# Antibody recognition of an acidic site on a lipoyl-binding domain protein

The site on this target, a lipoyl-binding domain-containing protein from Actinomycetota, posed a problem of mixed chemistry. It was rich in carboxylates, which give up water reluctantly, yet among them lay a lysine, an arginine and patches of hydrocarbon. The binder was an antibody Fv with a heavy chain (HC) and a light chain (LC).

Target sequence: MPIKVTLPQWGMGMSEGTIVEWLVSVGDEVAAGDGLVEIETAKASDTVTAPAAGTVRELIGEVDDDVPVGEVLVVIDEQE

Starting Fv: VH: EVQLQQSGAELVKPGASVKLSCTASGFDFTSYYTHWVKQRPEQGLEWIGRINPSSGKTKYDPKFQGKATITADTSSNTAYLQLSSLTSEDTAVYYCARESHFDYWGQGTTLTVSS VL: DIVLTQSQKFMSTSVGDRVSVTCKASQNIEKALAWYQQKPGQSPKALIYSADLRESGVPDRFTGSGSGTDFTLTISNVQSEDLAEYFCQQSGKWPFTFGGGTKLEIK

All structures and outcomes described here were predicted by computation, and none was measured. Numbering is sequential along each chain; antibody residues carry HC or LC, and unprefixed residues belong to the target. Each variant was built on and compared with the template, the best design up to that point.

## LC W94R

LC W94R was predicted to bind far worse than the starting Fv. In CDR-L3, LC Trp94 had only grazed Glu62. Arginine might seem a natural partner for that carboxylate, but the variant could not be placed reliably on the target, and the old contact did not explain why.

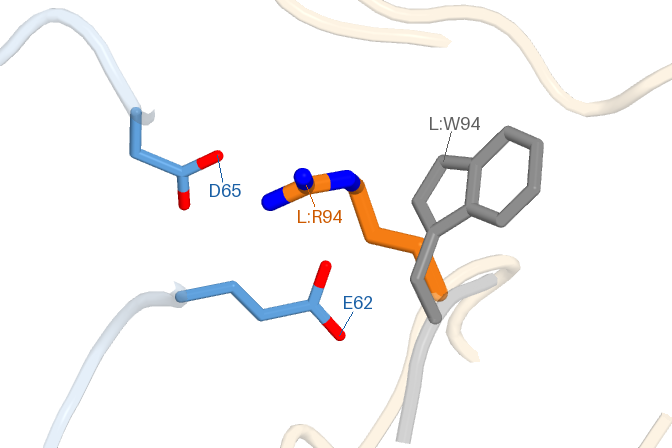
LC W94R is overlaid on the template's pose near Glu62 and Asp65, with the old side chain gray, the new one orange and target residues blue. Only one of the repeated predictions is pictured each time, with dashes for its possible hydrogen bonds; some don't hold up in repeat predictions, and the text doesn't count them.

## HC R50D, S55G and K57R with LC A32E

These four edits were predicted to destabilize the complex severely, leaving no dependable structure. In CDR-H2, HC Arg50 had formed a salt bridge with Asp65, while HC Ser55 hydrogen-bonded to Asp66 and HC Lys57 lay against it. LC Ala32 had rested on Glu58. New carboxylates facing Asp65 and Glu58 were plausibly repelled, though neither was tested alone.

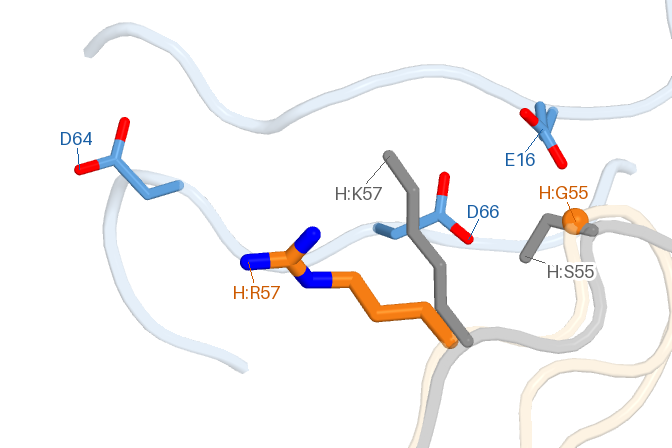
HC K57R and S55G are overlaid on the template's pose near Glu16, Asp64 and Asp66.

## HC S100N

With HC S100N, the Fv was predicted to bind worse. HC Ser100 in CDR-H3 had hydrogen-bonded to Glu71 through both backbone and hydroxyl. Asparagine kept only the backbone bond and leaned on Ile60, while neighboring HC His101 lost its bond to Lys4. The added packing apparently did not repay these losses.

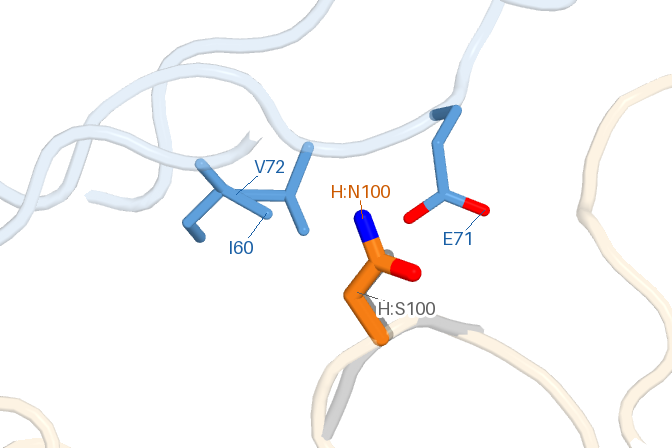
HC S100N is shown with Ile60, Glu71 and Val72.

## HC F29I, S54G and S100N with LC F96Y

This combination was predicted to destabilize the complex. HC Asn100 now made both bonds to Glu71, and LC Glu55 gained a salt bridge with Lys4. However, hydrogen bonds disappeared between HC Ser54 and Ser15, HC Ser31 and Val69, and HC His101 and Lys4, perhaps outweighing the gain. HC position 29 made no lasting contact before or after, and LC Tyr96 merely brushed Ile60.

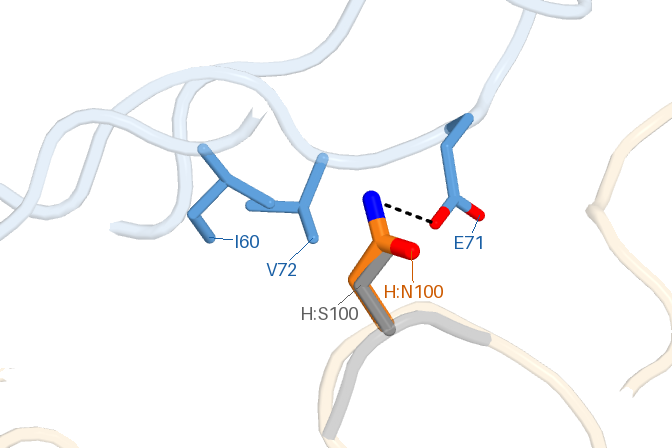
HC S100N appears beside Ile60, Glu71 and Val72.

## HC F29I and F102M with LC K31N and W94T

The variant carrying these edits was predicted to bind much worse, and its placement was uncertain. LC Lys31 had lain against Arg57 and LC Trp94 near Glu62, whereas neither phenylalanine had steadily touched the target. Replacing the aromatic rings may have unsettled the antibody's loops, but the contacts identified no cause.

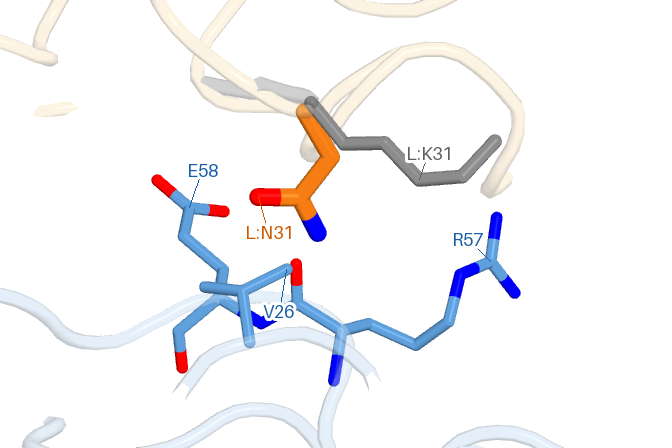
LC K31N is superimposed on the template's pose near Val26, Arg57 and Glu58.

## HC S54Y

HC S54Y was predicted to bind worse. This CDR-H2 serine had hydrogen-bonded to the backbone of Ser15. Tyrosine instead lay across Ser15 and Glu16, and HC Asn52 gained a bond to Glu16. A short hydroxyl reaching the backbone seemed to be worth more than the broader contact.

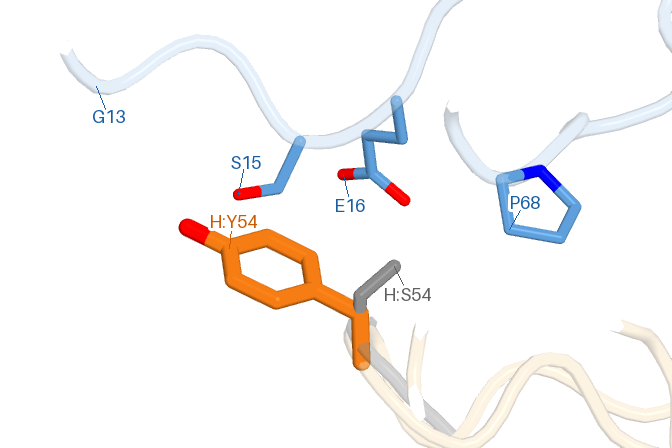
HC S54Y is shown with Gly13, Ser15, Glu16 and Pro68.

## LC D52E

LC D52E was predicted to destabilize the complex greatly. LC Asp52 in CDR-L2 had formed a salt bridge with Arg57; with glutamate, no reliable arrangement emerged. Since the charge was unchanged, the extra methylene may have been hard to accommodate.

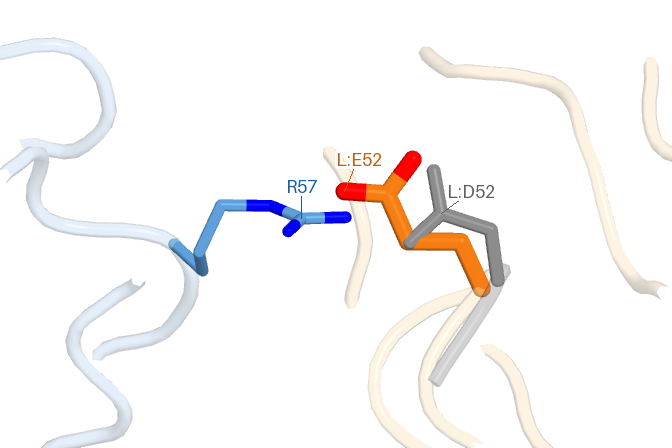
LC D52E is overlaid on the template's pose beside Arg57.

## LC S91F

The LC S91F variant was predicted to bind far worse and had no well-defined binding mode. LC Ser91 in CDR-L3 had hydrogen-bonded to Glu58. Phenylalanine removed that donor and probably crowded the carboxylate with a nonpolar ring.

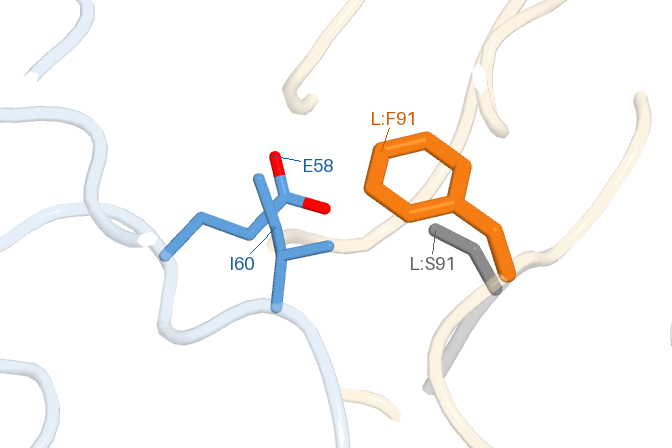
LC S91F is superimposed on the template's pose near Glu58 and Ile60.

## HC Y32W and N52D with LC K31I and Y49G

Together, these edits were predicted to destabilize the complex sharply, leaving its geometry unresolved. HC Tyr32 had skimmed Pro68, Gly70 and Glu71, and LC Lys31 had touched Arg57. Likelier liabilities were placing an acid where HC Asn52 had bonded to Asp66, and removing the framework ring of LC Tyr49 from Lys4 and Val75. Their effects could not be separated.

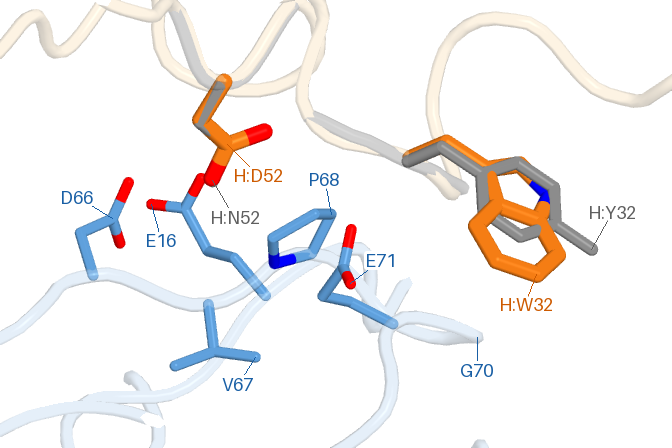
HC N52D and Y32W are overlaid on the template's pose near Asp66, Pro68, Gly70 and Glu71.

## LC S50L

LC S50L was predicted to bind much worse. LC Ser50 in CDR-L2 had also donated a hydrogen bond to Glu58. The new contacts were uncertain, but leucine would be expected to shield that carboxylate from water without offering it a polar partner.

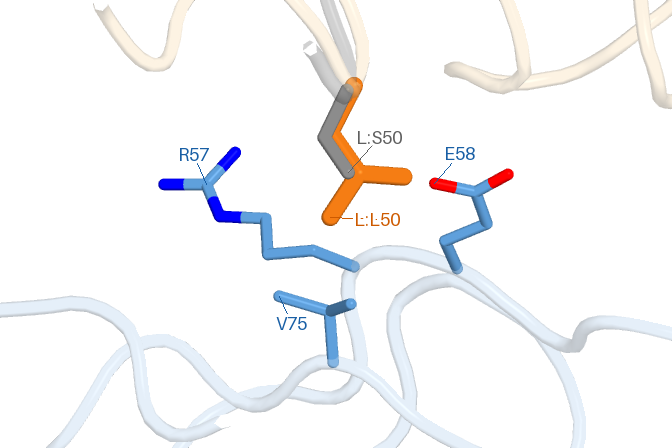
LC S50L is shown with Arg57, Glu58 and Val75.

## HC S100R

The HC S100R edit was predicted to destabilize the complex severely, and no trustworthy pose remained. Although arginine complemented the charge of Glu71, it probably could not fit where serine had made its close hydrogen bonds, a reading consistent with the milder setback from asparagine.

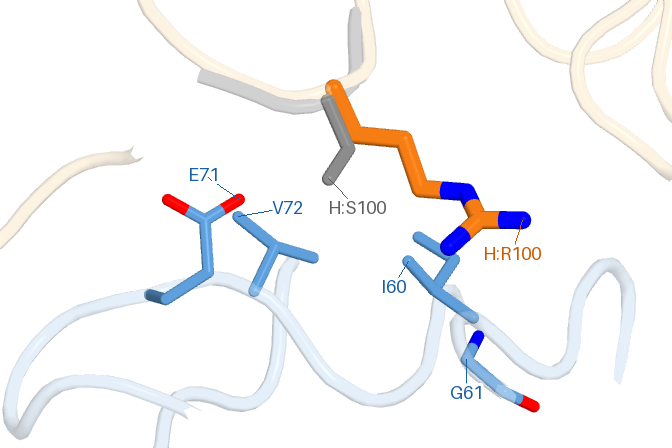
HC S100R appears with Ile60, Gly61, Glu71 and Val72.

## HC T30Y, S31F, Y32W and N52V

This variant was predicted to bind far worse. HC Phe31 met Val72, whereas serine had bonded to the backbones of Val69 and Glu71, and HC Val52 lacked asparagine's bond to Asp66. HC Tyr30 and HC Trp32 made little or no contact. Unedited CDR-H2 residues also lost links to Glu62, Asp65 and Asp66, suggesting that the heavy chain had shifted, perhaps pushed by the bulkier CDR-H1.

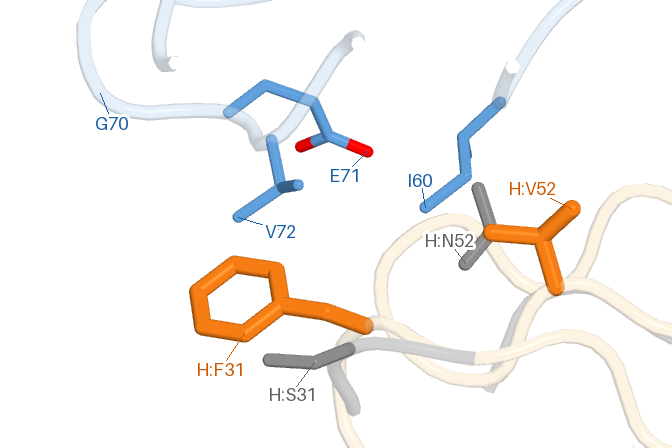
HC S31F and N52V are shown near Ile60, Gly70, Glu71 and Val72, with the template overlaid on the variant's pose.

## HC S31V

HC S31V was predicted to destabilize the complex. The main-chain hydrogen bond from this CDR-H1 position to Glu71 survived, but the hydroxyl's bond to the Val69 backbone was lost. Valine apparently supplied nothing in exchange.

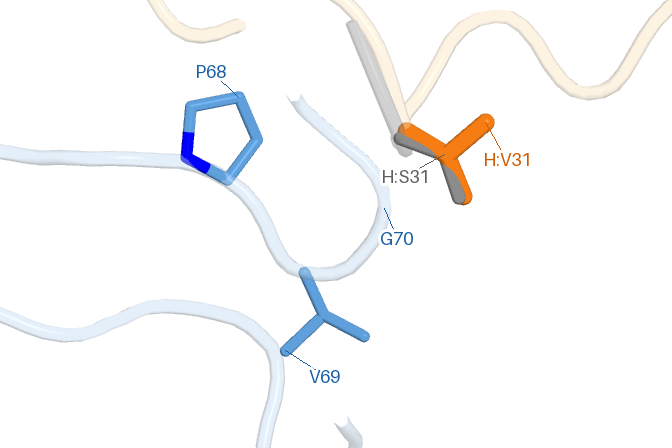
HC S31V is shown with Pro68, Val69 and Gly70.

## HC S31H

HC S31H was predicted to bind better, and this variant replaced the starting Fv as the template. Like valine, histidine kept the main-chain bond to Glu71 and gave up the bond to Val69, but it also settled against Val69 and Gly70. Its flat, polar ring plausibly suited the backbone exposed around the glycine.

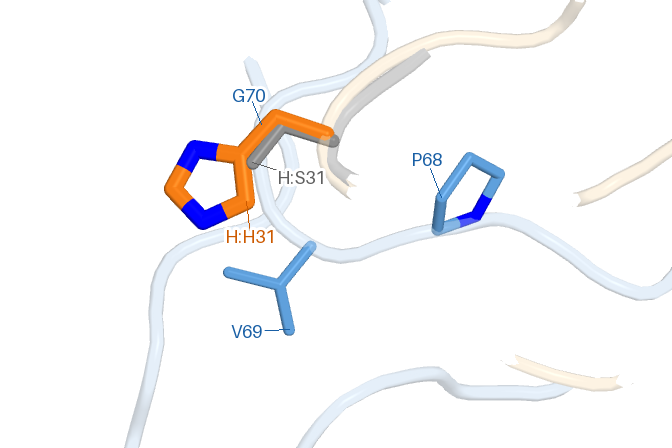
HC S31H is shown with Pro68, Val69 and Gly70.

## HC Y33F and S100D with LC Y49F and D52Y

On the new template, these edits were predicted to destabilize the complex greatly, with no credible placement. They removed the HC Tyr33 hydroxyl that had bonded to the Asp66 backbone, the hydroxyl of LC Tyr49, and the LC Asp52 charge that had paired with Arg57. HC Asp100 also put an acid where serine had bonded to Glu71. Repulsion and lost bonds may both have contributed.

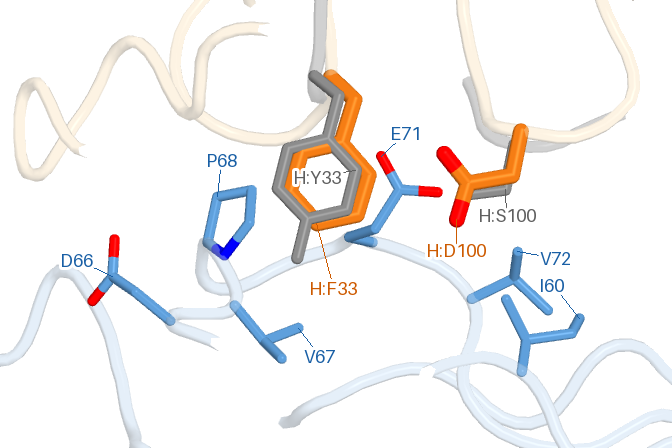
HC Y33F and S100D are overlaid on the template's pose near Ile60, Asp66, Pro68 and Glu71.

## LC K31L

LC K31L was predicted to stabilize the complex and joined HC S31H in the template. LC Lys31 in CDR-L1 had pressed against Arg57, bringing two positive charges together. Leucine preserved the packing without the charge, so relief of repulsion was the likely benefit. Asparagine and isoleucine had been tried here only alongside other edits, which may have masked any similar effect.

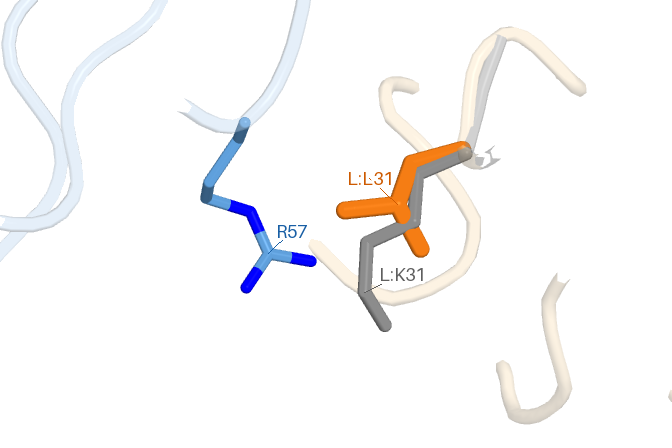
LC K31L appears beside Arg57.

## HC E99A with LC D52G, K93T and W94T

With these four edits the Fv was predicted to bind better, and all were kept. In CDR-H3, HC Ala99 gave up glutamate's salt bridge with Lys4 and contact with Val72, but removed a negative charge near Glu71. HC His101 also lost its bond to Lys4. LC Gly52 surrendered the salt bridge with Arg57, against which LC Ser50 now packed. LC Thr93 brushed Glu62, and LC Thr94 hydrogen-bonded to it through backbone and side chain.

Reduced repulsion and the new bonds plausibly outweighed the lost ion pairs. No single edit could be credited, and LC W94T had also appeared in an unfavorable combination.

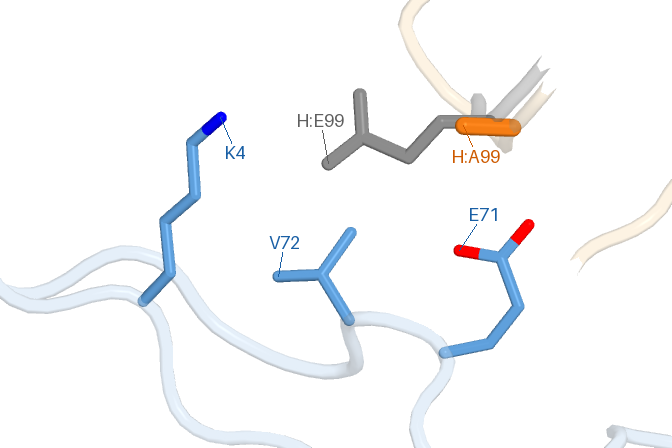
HC E99A is shown with Lys4, Glu71 and Val72.

## The resulting Fv

The best design overall carried HC S31H and E99A with LC K31L, D52G, K93T and W94T. It was predicted to bind far better than the starting Fv, and its interface was modelled with confidence.

Final Fv: VH: EVQLQQSGAELVKPGASVKLSCTASGFDFTHYYTHWVKQRPEQGLEWIGRINPSSGKTKYDPKFQGKATITADTSSNTAYLQLSSLTSEDTAVYYCARASHFDYWGQGTTLTVSS VL: DIVLTQSQKFMSTSVGDRVSVTCKASQNIELALAWYQQKPGQSPKALIYSAGLRESGVPDRFTGSGSGTDFTLTISNVQSEDLAEYFCQQSGTTPFTFGGGTKLEIK

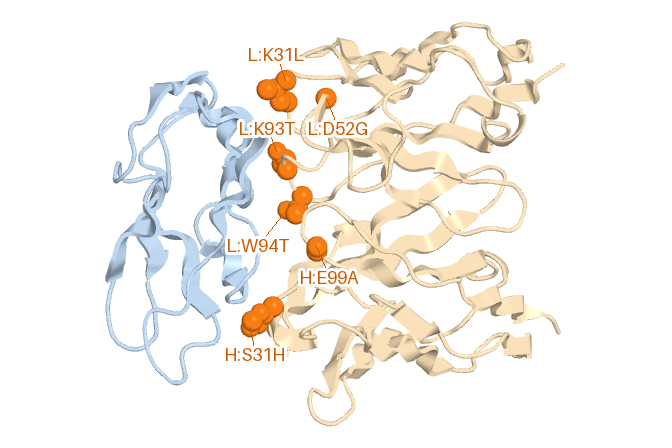
The whole final complex is shown with the target pale blue, the binder pale orange and side chains that differ from the start as orange spheres.

## What the site asked of a binder

The predictions favored compact hydrogen-bond donors at the target's carboxylates: LC Ser50, LC Ser91 and HC His101 at Glu58, HC Ser100 at Glu71, HC Asn52 and HC Ser55 at Asp66, and LC Thr94 at Glu62. HC Arg50 and HC Lys59 supplied positive charge around Asp65 and Glu62, while the hydroxyls of HC Tyr33 and HC Ser54 reached the target's backbone. The preferred packing set histidine at HC position 31 against Val69 and Gly70, leucine at LC position 31 against Arg57, and LC Tyr49 over Lys4 and Val75.

The predictions disfavored larger replacements for HC Ser54, HC Ser100, LC Ser50, LC Ser91 and LC Asp52, as well as arginine at LC position 94. They also argued against like charges facing across the interface. Opposite charge alone was not enough, and the salt bridges to Lys4 and Arg57 were dispensable in a design with less repulsion and new hydrogen bonds elsewhere.